The target was a recombinase, with this sequence: MKRSPLKSRRDKPRRKAPERVQHNRTKPKAGAPPTARERQHIAEVGAMPCLVCGRPSTVHHVTASRHGGRITRTHKRVVPLCPVHHQIQHGPRESVEALNHGGFFDEYGIDLLAVADRLWAAFEARG

The starting binder was a nanobody, numbered sequentially along its chain: QVQLQESGGGLVQAGGSLRLSCTASGRTDSIPIMGWFRQAPGKEREFVATVRWKKGSTDYADSVKGRFTISRDNAKNTVYLQMNSLKPEDTAVYYCAAIDVFEFSPSSLLIYWGQGTQVTVSS

Predicted structure:
Amino acid sequence: MKRSPLKSRRDKPRRKAPERVQHNRTKPKAGAPPTARERQHIAEVGAMPCLVCGRPSTVHHVTASRHGGRITRTHKRVVPLCPVHHQIQHGPRESVEALNHGGFFDEYGIDLLAVADRLWAAFEARG
Amino acid sequence: QVQLQESGGGLVQAGGSLRLSCTASGRTDSIPIMGWFRQAPGKEREFVATVRWKKGSTDYADSVKGRFTISRDNAKNTVYLQMNSLKPEDTAVYYCAAIDVFEFSPSSLLIYWGQGTQVTVSS
Repeated sequence: MKRSPLKSRRDKPRRKAPERVQHNRTKPKAGAPPTARERQHIAEVGAMPCLVCGRPSTVHHVTASRHGGRITRTHKRVVPLCPVHHQIQHGPRESVEALNHGGFFDEYGIDLLAVADRLWAAFEARG
Repeated sequence: QVQLQESGGGLVQAGGSLRLSCTASGRTDSIPIMGWFRQAPGKEREFVATVRWKKGSTDYADSVKGRFTISRDNAKNTVYLQMNSLKPEDTAVYYCAAIDVFEFSPSSLLIYWGQGTQVTVSS
């Protein structure tokens, strides 16, 4: 993906993209958008309480295990974490972004990858 | 399933103290987190405090830090909320919660709730 030189063009309403739908195969970064089922799962996860403290959540996409190593980002591997426990800017000592997944496990005893997989399995079991 | 029973609520003057208790029964051996939420009339239920059962680490809402203390008694499957320096703004129904982050199924709840205990702080 290429950003504008000084200012992001995402800010203004983008002209739809009939051409982009047909021809724009080059994607420096973009992953596939979520399916309808995946969007439903993300919405349900975002309505759950934070795994650490029970506060209202954001949705965190799990991309590492507690042992390190990258995990492919998917819209199925999501967990509920409040801003403090999710994002370094809100939780510079508490968040998964600050601690990484291993440090998060050491601090809270929560294996986020295992939780993400269990949440998806439970969602799938409900149809 | 898990059943939660709260006690210790009541009427207290501003500046006073109360201690809430919550005893868990049923399938409690896998519950990693217990804690307290509260709901004042006309407001949404809000987080107050939690304790992680194995590690003992705690988390508090900013509005209660320094005044409330959560603790646990593993032998009694009981969590306590010591509430000091109470203010009229602390008036609410207090709910015990058990948060099950490790056991999910289509028929299971993520959070088990007690029935609530009223705390009223008068001026």

All structures and effects below are computed predictions, and real binding may differ.

## V101M+E103F

The first mutant, V101M+E103F in the binder's CDR3 loop, was predicted to be damaging. Val101 had rested against the target's Leu51, while Glu103 grazed its Arg118. The mutant could not be placed reliably, so the cause was unclear, and the starting design remained the baseline.

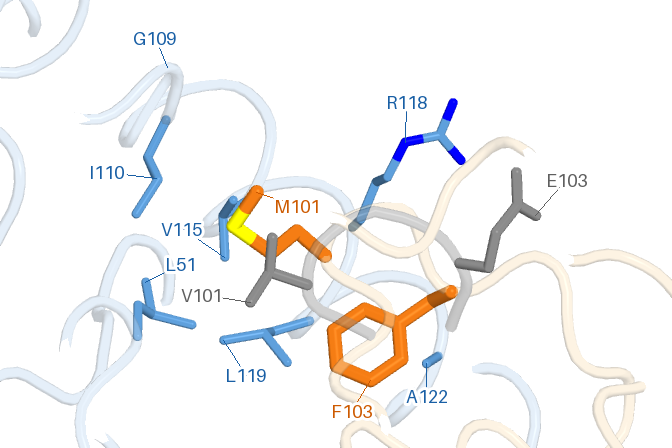
V101M+E103F, with old side chains in gray, new ones in orange and target residues, including Leu51 and Arg118, in blue. These views use one predicted model apiece and draw its polar contacts as dashes; the text counts only contacts that most of the models share.

## I33L+K54R

With I33L+K54R, in CDR1 and CDR2, the nanobody was expected to be a much stronger binder. Ile33 had touched the target's Val52, whereas Leu33 reached Cys53 too. Neither Lys54 nor Arg54 made a steady contact, suggesting that leucine's shape mattered more, although contacts also shifted elsewhere. This mutant became the baseline.

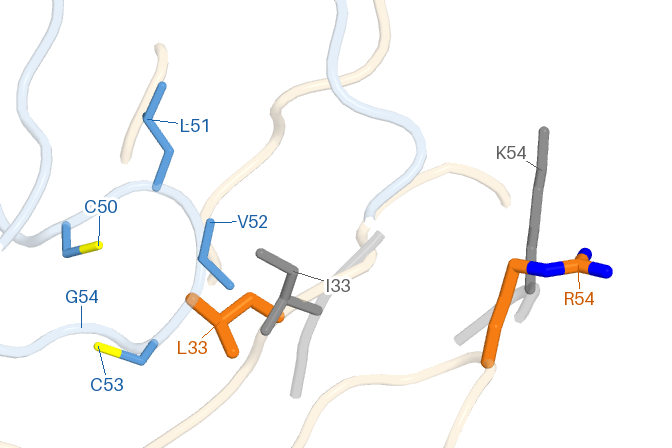
I33L+K54R, shown with the target's Val52 and Cys53.

## L33K+E103N

L33K+E103N was predicted to destabilize the complex severely, and no dependable structure emerged. Lysine put a charge where Leu33 had met the target's Val52 and Cys53, while asparagine removed the charge behind Glu103's salt bridge to target Arg66. Either could have been responsible.

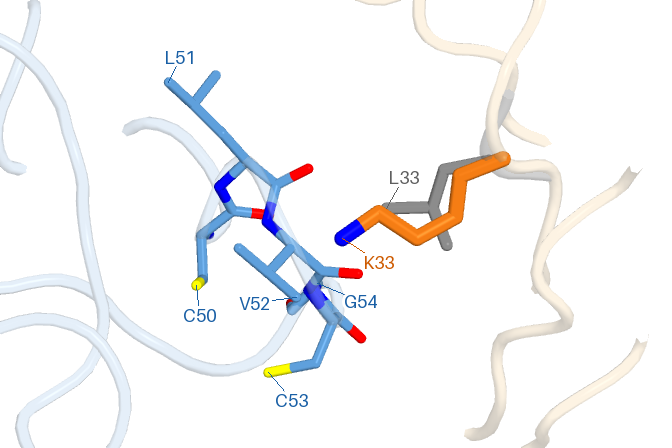
L33K laid onto the baseline pose, beside target Val52 and Cys53.

## T50N+S105R

The pair T50N+S105R was expected to hurt badly. In CDR2, Thr50 had both nestled against the target's Cys53 and hydrogen-bonded to its backbone, while Ser105 in CDR3 only brushed target Arg118. The new arrangement was uncertain, but losing threonine's double role was a plausible cause.

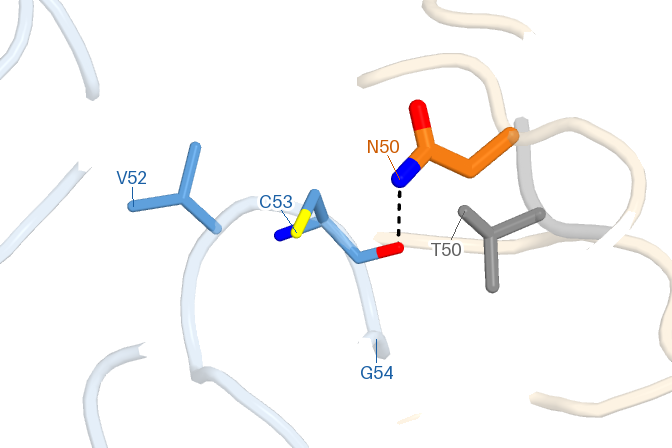
T50N next to the target's Val52, Cys53 and Gly54.

## R52L+D100Q

R52L+D100Q was predicted to be highly damaging. The binder's Arg52, in CDR2, had lain against target Val52 and Tyr108, and Asp100, in CDR3, had a backbone hydrogen bond to target Arg118. Without a trustworthy structure, the two effects could not be separated.

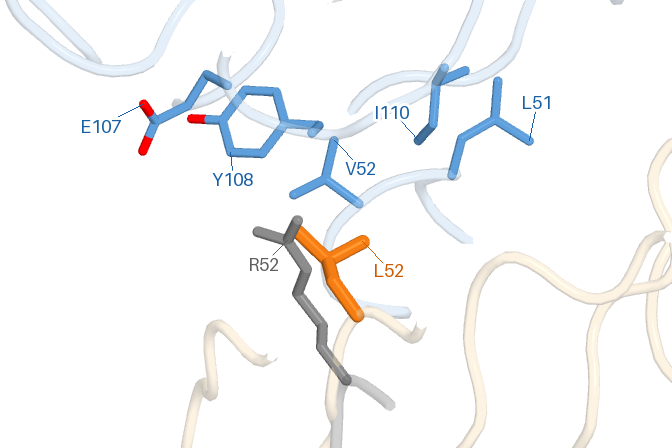
R52L near the target's Val52 and Tyr108.

## L33V+D100Q

Combining L33V+D100Q gave what was expected to be a far weaker binder, with no settled position on the target. Valine may have been too short to match Leu33's reach to target Val52 and Cys53. D100Q had now appeared in two poor mutants, which made it suspect without isolating it.

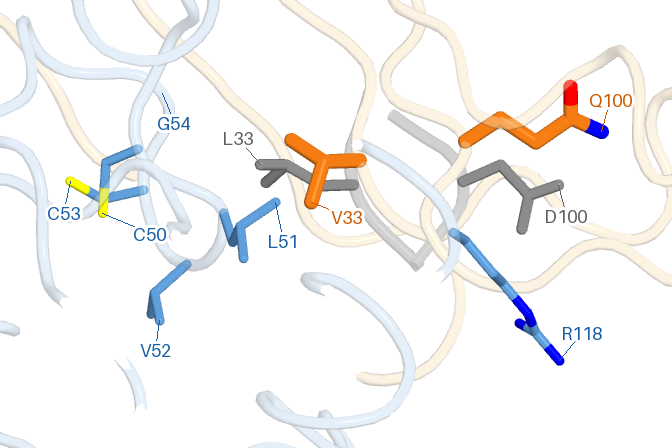
L33V+D100Q with target Val52, Cys53 and Arg118.

## F102G

A single CDR3 replacement, F102G, was predicted to be advantageous and joined the baseline. Gly102 kept the hydrogen bond that Phe102 had made to target Arg118, since it came from the backbone and needed no ring. That unchanged contact did not explain the gain.

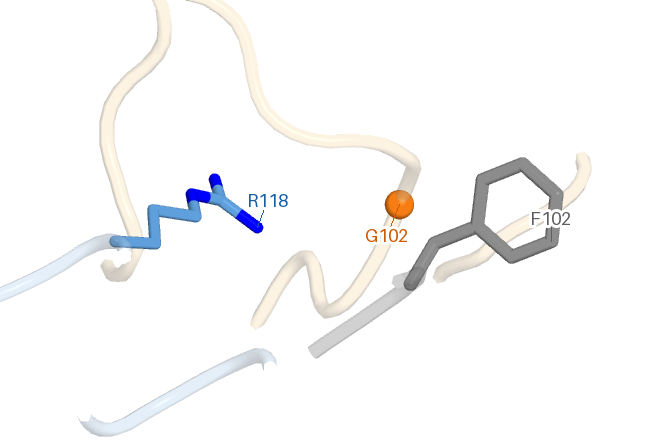
F102G beside the target's Arg118.

## P32N+R52N

P32N+R52N was predicted to stabilize the complex. In CDR1, Pro32 had lacked a steady partner, but Asn32 hydrogen-bonded to the backbone of target Leu51 and touched Ile110. The binder's Asn52 traded arginine's packing against target Tyr108 for a hydrogen bond to the target's Val52 backbone. Short amides appeared to suit this exposed main chain.

Nearby, the binder's Arg54 gained contact with target Tyr108 and hydrogen bonds to the backbone of Asp106 and Glu107. Both replacements were carried forward.

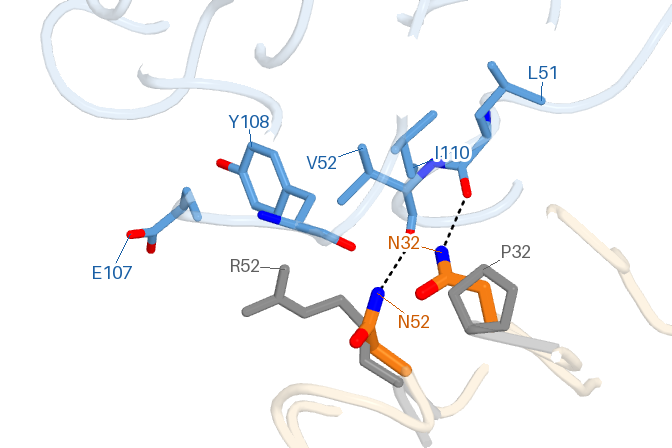
P32N+R52N with target Leu51, Val52, Tyr108 and Ile110.

## R54I+I99V

The R54I+I99V mutant was expected to be a weaker binder. Ile54 could not reproduce arginine's hydrogen bonds to the target's Asp106 and Glu107, and only skimmed Tyr108. In CDR3, the shorter Val99 hardly reached target Leu51, where Ile99 had packed. Both losses may have contributed.

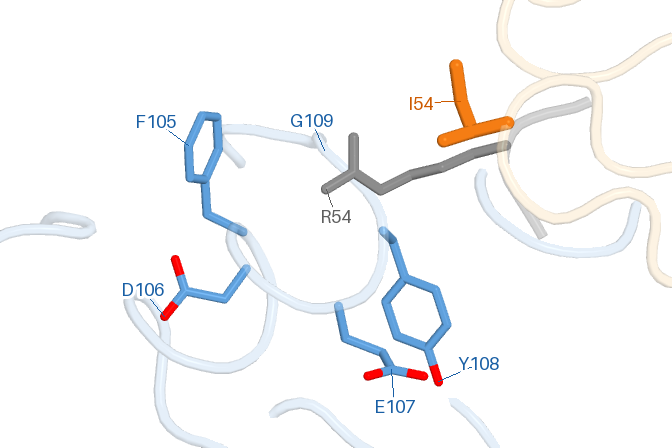
R54I near target Asp106, Glu107 and Tyr108.

## R54Y+I99H

At the same positions, R54Y+I99H was predicted to destabilize the complex greatly, leaving its geometry unresolved. Tyrosine probably could not mimic Arg54's hydrogen bonds to the target backbone, and polar histidine may have suited target Leu51 less well than Ile99 did.

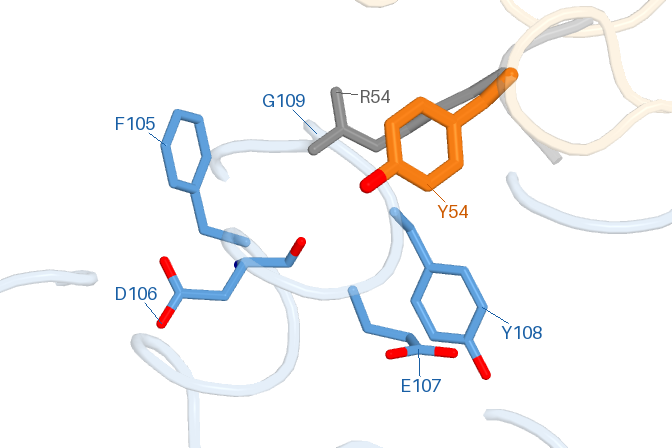
R54Y overlaid on the baseline pose, with target Asp106, Glu107 and Tyr108.

## S105Y

S105Y was predicted to be tolerated, and the baseline stayed as it was. Neither serine nor tyrosine held a lasting contact with the target, so this CDR3 position seemed to have room for a ring but no use for one.

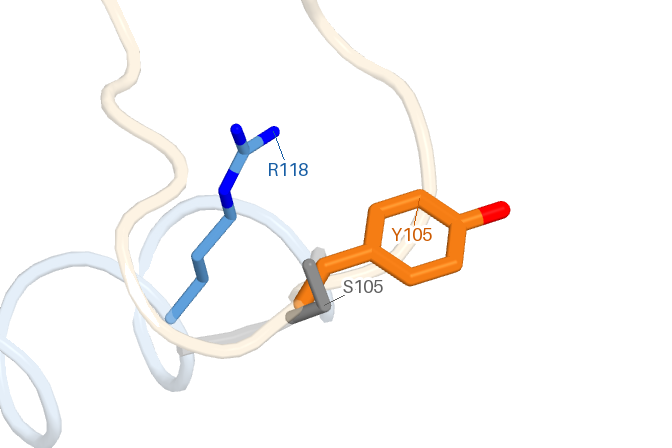
S105Y with the target's Arg118.

## F104D

F104D was expected to neither help nor hurt, and was not kept. Phe104 in CDR3 had leaned on target Arg118, whereas Asp104 found no steady partner. Either that packing mattered little, or changes elsewhere offset it, such as a regained salt bridge from the binder's Glu103 to target Arg66.

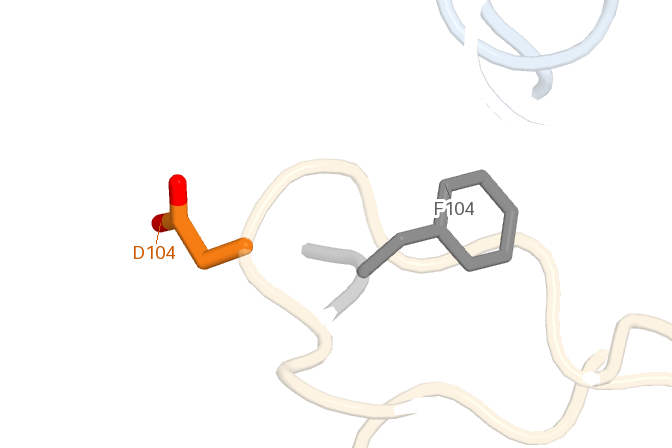
F104D, with the old binder laid onto the new pose and no target residue close enough to draw.

## S108T

The conservative CDR3 replacement S108T was predicted to be neutral. Serine and threonine both only grazed target Arg118, so the extra methyl group apparently added nothing. The baseline kept Ser108.

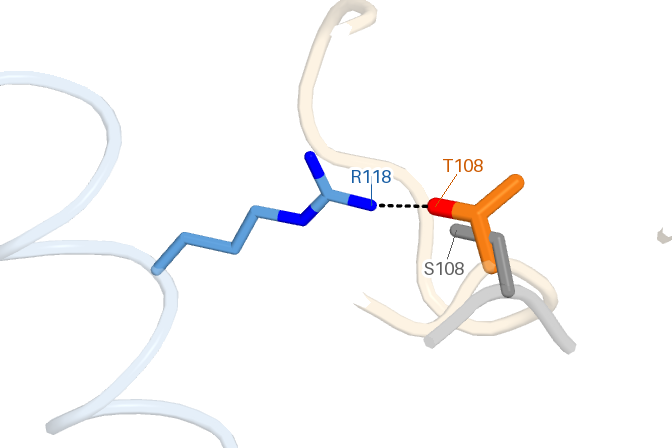
S108T near the target's Arg118.

## F104G+S105H

Together, F104G+S105H were predicted to be tolerated, without displacing the baseline. Gly104 gave up the ring's contact with target Arg118, and His105 was as unengaged as Ser105. This strengthened the case that Phe104 was dispensable.

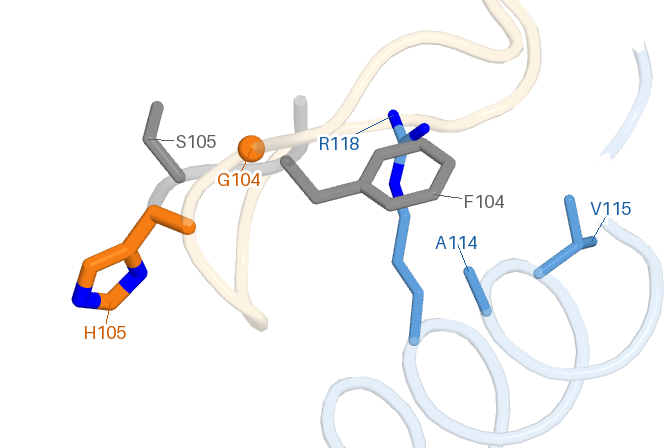
F104G+S105H with target Ala114, Val115 and Arg118.

## F104Y+I111R

F104Y+I111R was expected to hurt severely, and yielded no reliable structure. Ile111 in CDR3 had sat against the target's Met48 and Pro49, a nonpolar surface ill suited to arginine's charge. Because position 104, by target Arg118, had accepted aspartate and glycine, I111R was the likelier cause, though tyrosine was not tested alone.

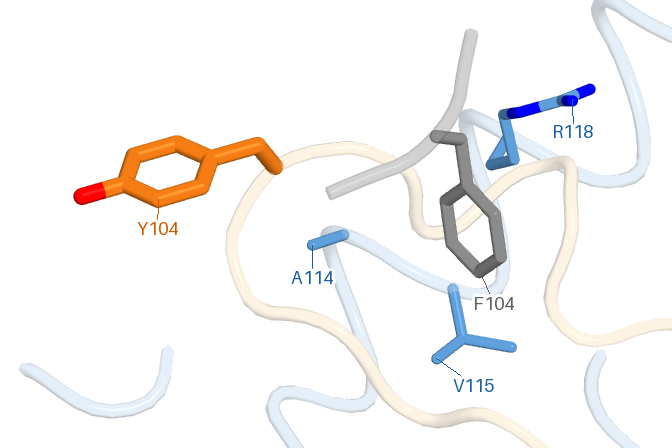
F104Y placed on the baseline pose, near target Val115 and Arg118.

## I99H+L110S

For I99H+L110S, the expectation was a much weaker binder. Both CDR3 residues had touched target Leu51, and Leu110 also met Val115 and Leu119 on a target helix. The new contacts could not be established, but polar side chains probably disrupted this hydrophobic cluster.

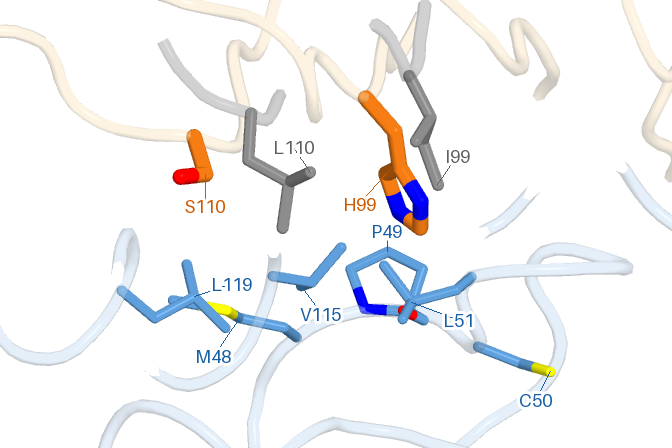
I99H+L110S with target Leu51, Val115 and Leu119.

## L33I+S108R

L33I+S108R was predicted to be damaging. Ile33 retained leucine's contacts with target Val52 and Cys53, and Arg108 pressed against target Arg118, which serine had only brushed. However, the binder's Leu110 lost touch with target Val115. That loss, the neighboring positive charges or isoleucine's different branching might explain the decline.

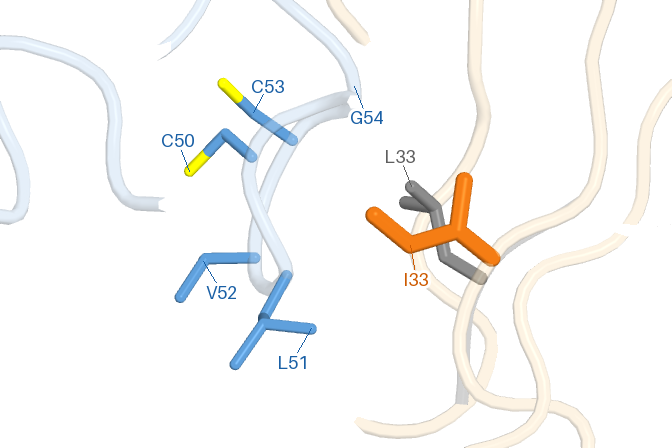
L33I beside the target's Val52 and Cys53.

## What the target wants

The best design was the baseline reached with the eighth mutant. It carried P32N+I33L+R52N+K54R+F102G and was expected to be a far stronger binder than the starting nanobody.

Its sequence was: QVQLQESGGGLVQAGGSLRLSCTASGRTDSINLMGWFRQAPGKEREFVATVNWRKGSTDYADSVKGRFTISRDNAKNTVYLQMNSLKPEDTAVYYCAAIDVGEFSPSSLLIYWGQGTQVTVSS

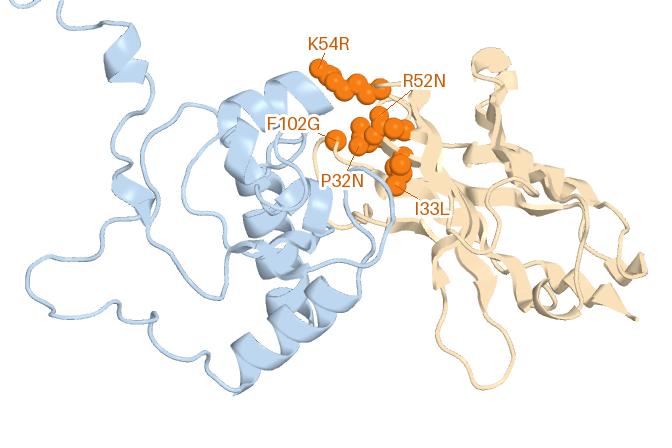
The final complex, with the target in pale blue, the binder in pale orange and side chains that differ from the start as orange spheres.

The predictions favored a binder that covered the target's loop from Met48 to Arg55 with nonpolar side chains: Leu33, Ile99, Leu110 and Ile111, supported by the framework's Phe37 and Phe47. Leu110 also reached the neighboring target helix.

Around that core, they favored hydrogen bonds to the target's backbone. The binder's short, polar Asn32, Thr50 and Asn52 served the loop, while its long Arg54 reached target Asp106 and Glu107. Salt bridges joined the binder's Lys55 to target Glu107 and its Asp59 to target Arg55.

Binder position 102 did better with glycine than phenylalanine, and positions 104 and 105 allowed some variety. The changes to avoid appeared to be polar or charged side chains in the hydrophobic core, shorter ones at 33 or 99, and the loss of Thr50, Arg54 or Asp100, although each of these warnings came from paired replacements.